# A nanobody interface on a winged helix-turn-helix domain

The target is a winged helix-turn-helix domain-containing protein from Alphaproteobacteria, possibly represented here by a single domain. The site consists mainly of β-strands and their adjoining loops, bordered by helices.

Target sequence: MALIEEVMFRRLDVRLAQWLLERAEAEGSHLRVTHQQIAHELGSAREVVSRQLKDFERRGWLALGRGAVDIAKPEALRTFLHTESR

The binder is a nanobody, with residues numbered sequentially along the chain rather than by an antibody scheme.

Starting design: QVQLQESGGGLVQPGGSLRLSCTASESIFSLHRVGWYRQISGKERELVARIFIGNGVTDYSDSVKGRFTITRDNTKNTVYLQMNSLKRGDTAVYYCNALITSDEYDENIWGQGTQVTVSS

Here is the predicted structure of the unmutated complex.
């Protein structure tokens, strides 16, 4: 139980960054999406996704609104993916 | 309903400065982001600068980085665009835009625009 949860948390930040960038290629940098919807698509819990989104916001990479995620610094997300995907 | 009032446009020489103001009719804290767009004659409206109200993050188009600065005064419900080192290519109508988000809908609000003309 704890091991499975630990493995899932270890990969979520990479999967979330990738999901955000792929969605933005289709829709632009302003995403009308809820944390629950993102969690459903990533197979994760809403609270876990919310925590990771808030960490990205704290870093200044995105801004969170009600029903919205704005990618303010897409290059920072791309750099994060490049660095962490290994 | 939130309304936006722009001011501060005018005629200025190349190298000069102007400060645009955008005042919201309600508390700025009800807004997700506030930004400045411009329409150069014969072109599409383009983003100049924006500020996200929740975390204060700013974003600038490459053409204005280092010359323009977006700031806010929460006590006056006003967002400013300080434009320095103005070039003839900055001549445009400048529009304030605000985005309000909710769980169900986005609402974009536009000002009526203010003319900035850079000419000798």
């Amino acid at each position: 139980m704890a091991l499975i949860e630990e493995v899932m948390f270890r990969r979520l930040d990479v999967r979330l960054a990738q999901w955000l960038l792929e969605r933005a290629e289709a829709e632009g940098s302003h995403l009308r999406v809820t944390h629950q919807q993102i969690a459903h698509e990533l197979g994760s819990a809403r609270e876990v996704v919310s925590r990771q989104l808030k960490d990205f916001e704290r870093r200044g990479w995105l801004a969170l609104g009600r029903g919205a995620v704005d990618i303010a610094k897409p290059e920072a997300l791309r750099t994060f993916l490049h660095t962490e995907s290994r | 309903q939130v309304q936006l009032q722009e001011s501060g446009g005018g005629l200025v020489q190349p190298g000069g400065s102007l400060r645009l103001s955008c005042t919201a009719s309600e508390s700025i804290f009800s807004l997700h982001r506030v930004g400045w767009y411009r329409q150069i004659s014969g072109k599409e409206r383009e983003l100049v600068a924006r500020i996200f109200i929740g975390n204060g993050v700013t974003d600038y188009s490459d053409s204005v980085k280092g010359r323009f600065t977006i700031t806010r005064d929460n006590t006056k419900n006003t967002v400013y665009l300080q434009m320095n080192s103005l070039k003839r290519g900055d001549t445009a109508v400048y529009y304030c835009n605000a985005l309000i988000t909710s769980d169900e809908y986005d609402e974009n609000i536009w000002g009526q625009g203010t003319q900035v003309t850079v000419s000798s």

All structures here are computed, and every effect on binding is a prediction drawn from them rather than a measurement.

## The strand face and its margins

Trial 1 combines H32F in CDR1 with Y105G in CDR3, and the model predicts a weaker interface. Binder H32 originally rests against target A63 and L64 and hydrogen-bonds to D70, while binder Y105 only grazes target R32. Phenylalanine gives up that hydrogen bond and glycine may loosen the loop, but the variant cannot be placed reliably and either change could be responsible. The starting design is retained.

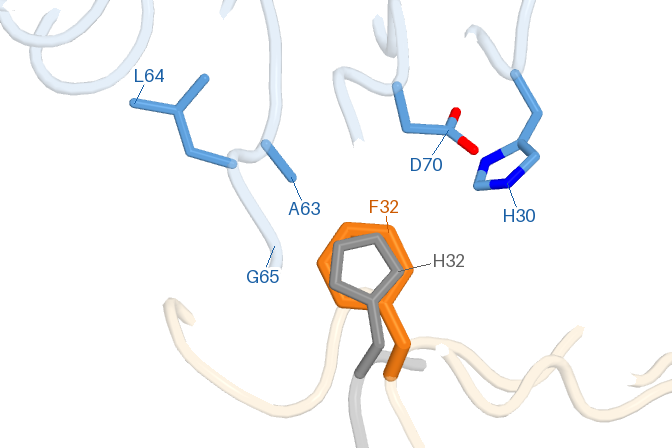
H32F near target H30, A63, L64, G65 and D70, with the old side chain in gray, the new one in orange and target residues in blue. Here and below, any dashes link polar atoms that lie close in one sampled model; the description keeps to bonds found in a majority of the models.

In trial 2, the variant carrying R33I in CDR1 and S102G in CDR3 behaves computationally as a severely compromised binder. Binder R33 forms a salt bridge with target D70, and the backbone of binder S102 hydrogen-bonds to target R32. Isoleucine cannot pair with an acid, and glycine may leave that backbone too mobile. No dependable binding geometry emerges.

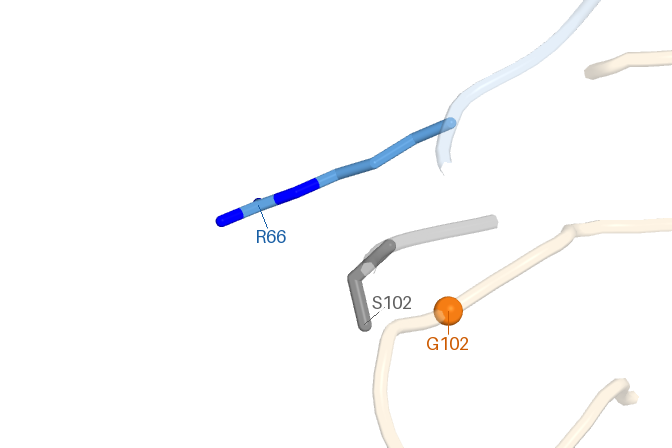
S102G beside target R66.

The CDR2 mutations F52L and D59S, in trial 3, are expected to weaken binding greatly. Binder F52 lies across target A63, D70 and A72, whereas D59 merely brushes A72. The variant's placement is uncertain, but leucine plausibly covers this patch less well than a flat ring.

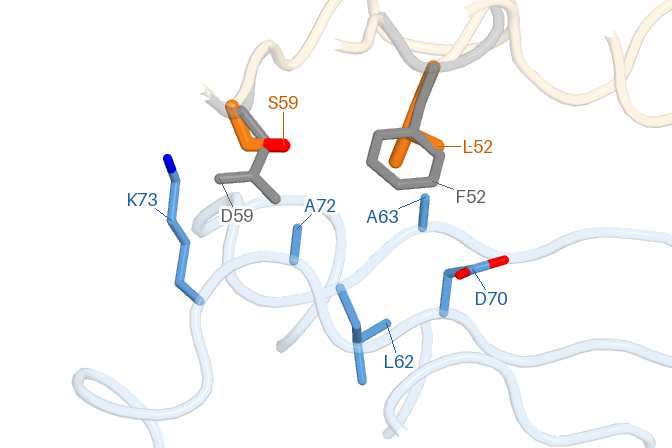
F52L and D59S laid onto the earlier design's pose, near target A63, D70, A72 and K73.

For R50I and V57L, both in CDR2, trial 4 predicts a much weaker interface. Binder R50 supplies another salt bridge to target D70, and V57 sits against target G60. Lost charge pairing or crowding by the longer leucine could explain the result, although no trustworthy arrangement is found to distinguish them.

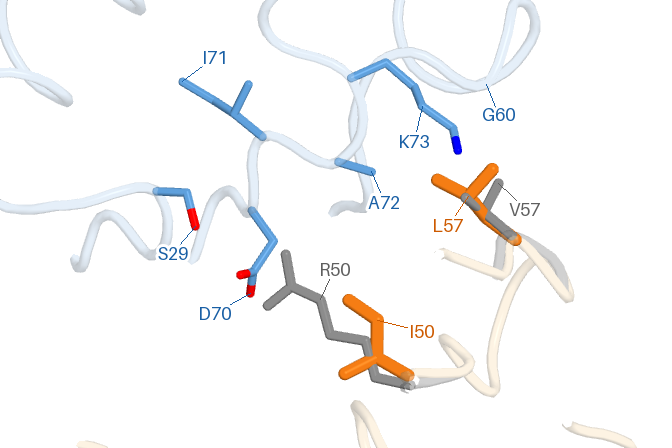
V57L and R50I laid onto the earlier design's pose, near target G60, D70 and A72.

Trial 5 pairs D59W in CDR2 with L99S in CDR3, giving a far poorer binder in the model. Binder D59 and L99 make only marginal contact with target A72 and H30, respectively, and the variant has no well-defined position. Those contacts do not explain so large a loss. The starting design remains the best design so far.

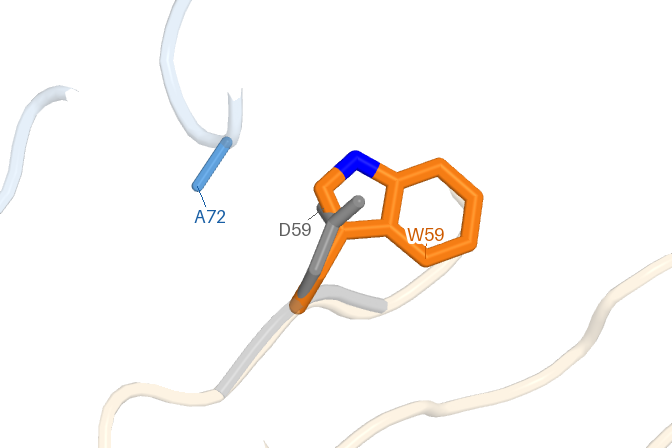
D59W laid onto the earlier design's pose, beside target A72.

## CDR2 and its neighbouring loops

Trial 6 introduces G54R in CDR2 and Y105S in CDR3, which together are expected to strengthen binding. Binder G54 has no stable target contact, but arginine reaches target E57 on a helix, lying against it and forming a salt bridge. Serine at binder position 105 grazes target R32 much as tyrosine does. The new charge pair is the likelier source of the gain, and both mutations are carried forward.

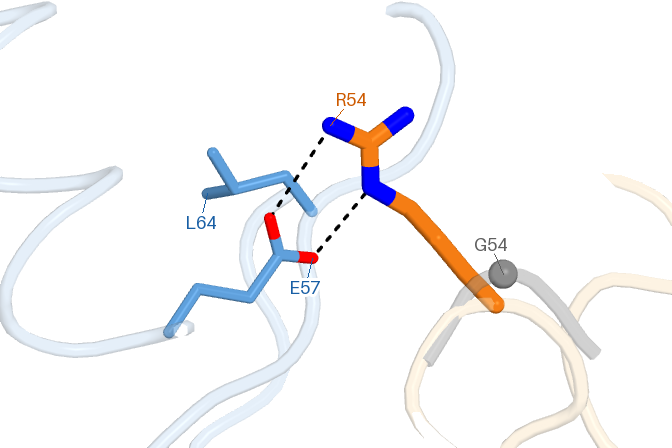
G54R near target E57 and L64.

With R33T in CDR1 and S105V in CDR3, trial 7 predicts a weaker interface. Binder T33, short and uncharged, loses the salt bridge to target D70 and finds no lasting replacement. Binder V105 remains as peripheral to target R32 as the serine. The lost bridge is the more plausible cause, consistent with the trial containing R33I.

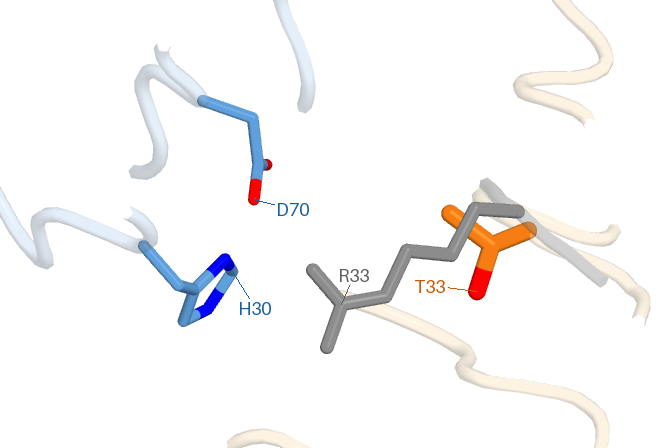
R33T near target H30 and D70.

The trial 8 variant, F52K in CDR2 with L99V in CDR3, is modelled as a badly compromised binder. A flexible, charged lysine replaces the ring covering target A63, D70 and A72, while valine shortens a side chain that just reaches target H30. The binding geometry is unresolved. Together with the F52L trial, this suggests that the patch prefers a ring to either a smaller hydrophobe or a charge complementary to D70.

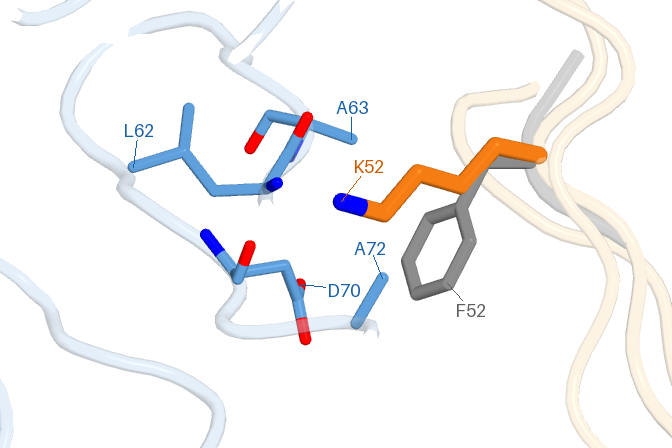
F52K laid onto the earlier design's pose, near target A63, D70 and A72.

In trial 9, H32F in CDR1 and S102T in CDR3 are expected to strengthen binding. Binder H32, which here touches target A63 and hydrogen-bonds to D70, gives way to a ring spread over H30, A63, L64, G65 and D70. Binder T102 keeps the backbone hydrogen bond to target R32. Broader packing may outweigh the lost polar contact, and both mutations enter the best design so far. H32F also appears in trial 1, so its effect seems to depend on the accompanying residues, perhaps including the glycine at binder position 105 there.

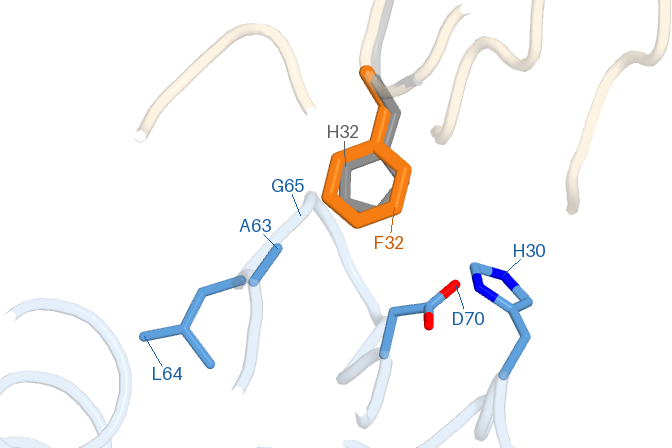
H32F against target H30, A63, L64, G65 and D70.

## CDR3 along target H30, R32 and R66

Trial 10 combines R54K in CDR2 with T101Y in CDR3, and the computed interface is far weaker. Binder R54 pairs with target E57, and T101 hydrogen-bonds to the backbone of target R66. Lysine preserves the charge with less reach, while tyrosine may be too large for a close approach to the backbone. Without a reliable model of the complex, neither explanation can be singled out.

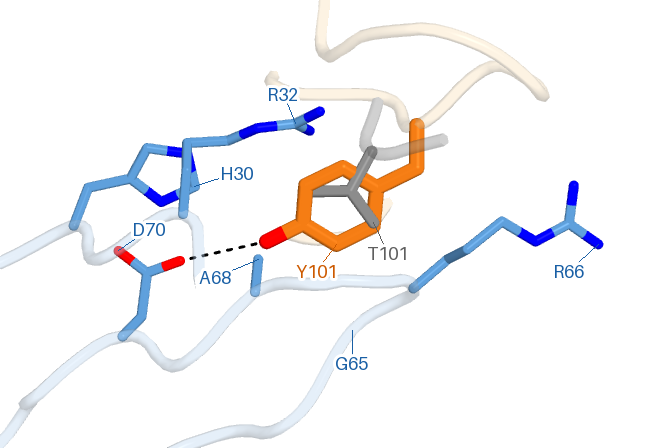
T101Y near target R32, G65, R66 and A68.

The variant in trial 11, with T101S and D103F in CDR3, behaves as a much poorer binder in the calculations. Besides the bond from binder T101 to the target R66 backbone, D103 now contributes a salt bridge to R66 and a backbone hydrogen bond to target R32. Serine keeps a hydroxyl, but phenylalanine removes an acid from a basic neighbourhood. That seems the more damaging change, though the variant's placement is uncertain.

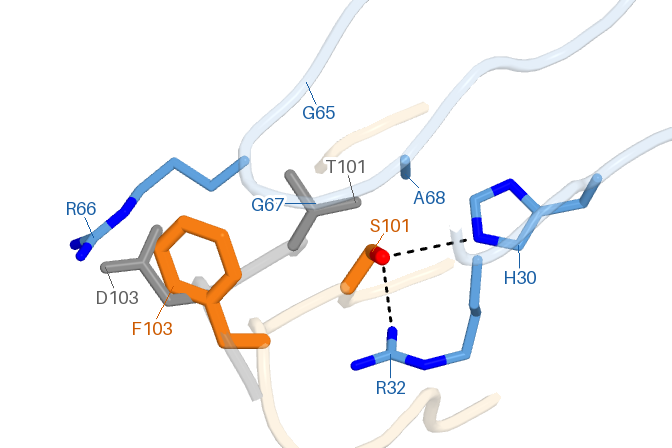
T101S and D103F near target R32, R66 and A68.

R50H in CDR2 and D106L in CDR3, tested in trial 12, are expected to weaken binding sharply. By this stage binder R50 only skims target S29, D70, I71 and A72. Binder D106 lies against target H30 and R32, hydrogen-bonding to the first and forming a salt bridge with the second. Leucine can make neither polar interaction, which may explain why no convincing complex is obtained.

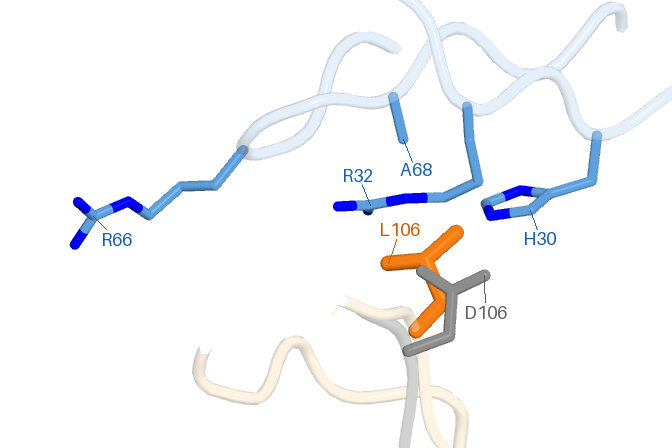
D106L laid onto the earlier design's pose, near target H30 and R32.

## The CDR1 and CDR2 margins

For trial 13, F29S in CDR1 with D59A in CDR2, the model predicts a stronger interface. Binder position 29 has no persistent target contact before or after, and position 59 goes from brushing target A72 and K73 to brushing only A72. Elsewhere, binder E104 gains a backbone hydrogen bond to target R32, while the bonds from binder N55 to the target L62 backbone and from the binder T58 backbone to target K73 disappear. The contacts offer no clear explanation for the gain. Both mutations are kept.

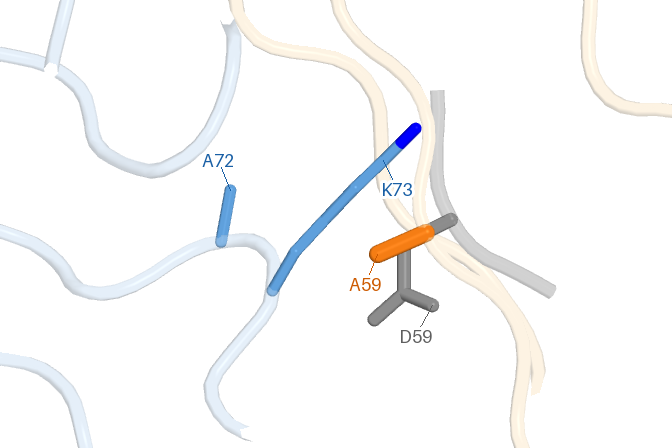
D59A near target A72 and K73.

Trial 14 restores starting residues in CDR2 through R54G and A59D, yielding a far poorer binder in the model. Glycine forfeits both the salt bridge to target E57 and the hydrogen bond that binder R54 now makes to the target L64 backbone. Binder D59 again brushes target K73 as well as A72. Binder R50 gains hydrogen bonds to the backbone of target I71 and A72, and the binder T58 backbone regains its bond to K73. These apparently fail to compensate, supporting the value of R54, although A59D may share the blame.

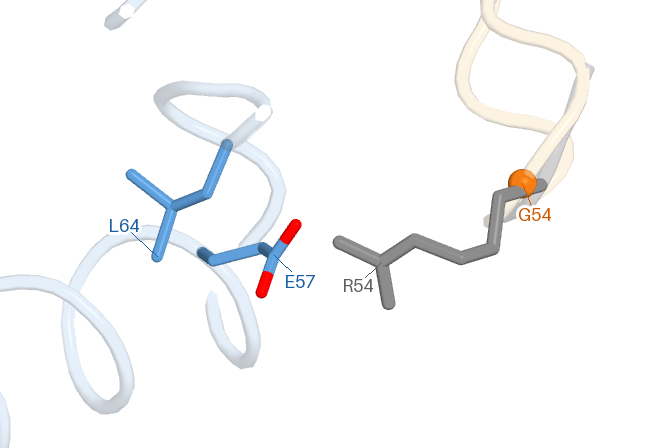
R54G near target E57 and L64.

## The central strands and adjoining loops

In trial 15, F32R in CDR1 and D106S in CDR3 are expected to weaken binding greatly. Binder F32 covers target H30, A63, L64, G65 and D70, a largely uncharged surface that probably suits a ring better than arginine. Serine also removes the salt bridge between binder D106 and target R32. The variant cannot be positioned with confidence, leaving the contributions unresolved.

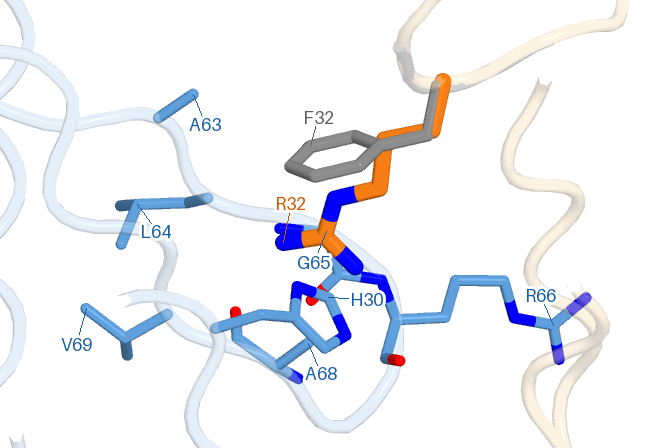
F32R laid onto the earlier design's pose, near target H30, A63, L64 and G65.

Trial 16 makes the adjacent CDR3 mutations T101K and T102S, and the predicted interface is much weaker. Binder T101 nestles against target R66 and hydrogen-bonds to its backbone, while the binder T102 backbone bonds to target R32. No reliable geometry is found. Serine at 102 makes the same bond in earlier designs, so suspicion falls on the long, positive lysine near target arginines.

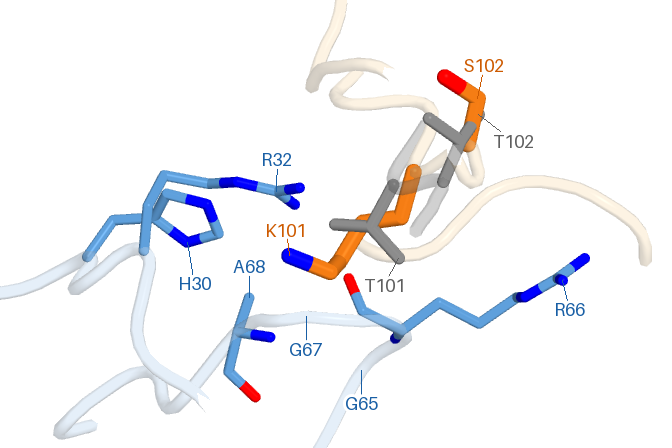
T101K and T102S laid onto the earlier design's pose, near target R32, R66 and A68.

The trial 17 variant, T58A in CDR2 with D106T in CDR3, behaves computationally as an improved binder. Binder position 58 grazes target K73 in both forms. Binder T106 gives up the salt bridge to target R32 but hydrogen-bonds to both H30 and R32 and still rests against H30. Binder R50 gains a bond to the target A72 backbone, and the backbone bond to target R32 shifts from binder E104 to S105. A negative charge at 106 thus appears dispensable. Threonine may suit the position by combining a hydroxyl, absent in leucine, with a methyl group, absent in serine. Both mutations are retained.

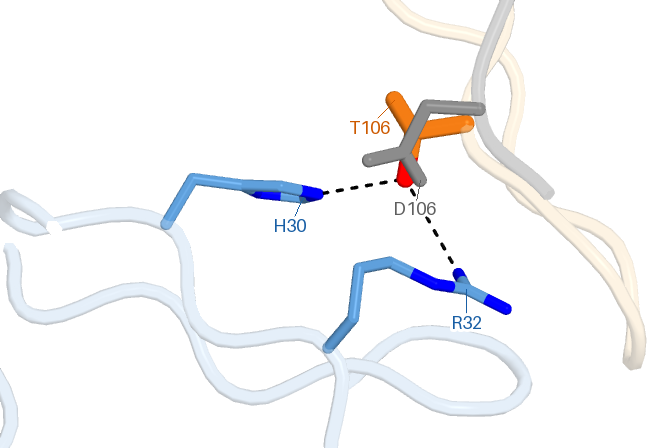
D106T beside target H30 and R32.

## The assembled interface

The design from trial 17 is the best overall, with a confidently modelled interface and far better predicted binding than the start. It carries F29S, H32F, G54R, T58A, D59A, S102T, Y105S and D106T.

Final design: QVQLQESGGGLVQPGGSLRLSCTASESISSLFRVGWYRQISGKERELVARIFIRNGVAAYSDSVKGRFTITRDNTKNTVYLQMNSLKRGDTAVYYCNALITTDESTENIWGQGTQVTVSS

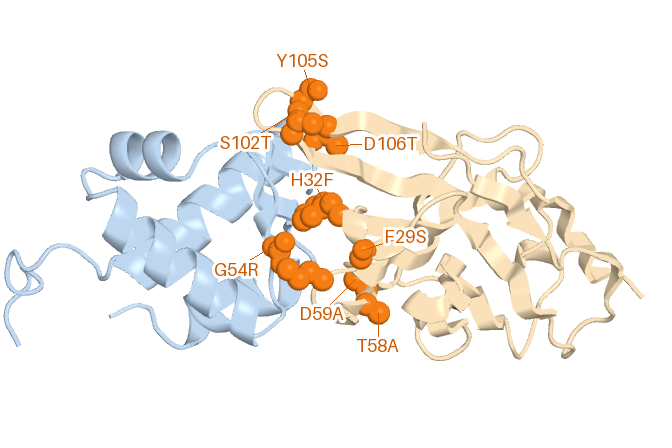
The whole final complex, with the target in pale blue, the binder in pale orange and side chains that differ from the start as orange spheres.

Because mutations come in pairs, preferences at individual positions remain inferences. The predictions favor aromatic rings at binder positions 32 and 52, covering the strand face around target A63 and D70. They favor arginine at binder 33 to pair with target D70, at 54 to reach E57 and the L64 backbone, and at 50 to bond to the A72 backbone. Binder V57 and L99 add hydrophobic contact with target G60 and H30, respectively.

In CDR3, the models favor compact polar residues: threonine at 101 and aspartate at 103 for target R66, and threonine at 106 for target H30 and R32. The backbone of binder T102, D103 and S105 also engages target R32. Changes to avoid, on these predictions, include removing the binder's arginines, replacing its rings with aliphatic or charged side chains, placing bulky or positive residues against target R32 and R66, and introducing glycine into this stretch of CDR3.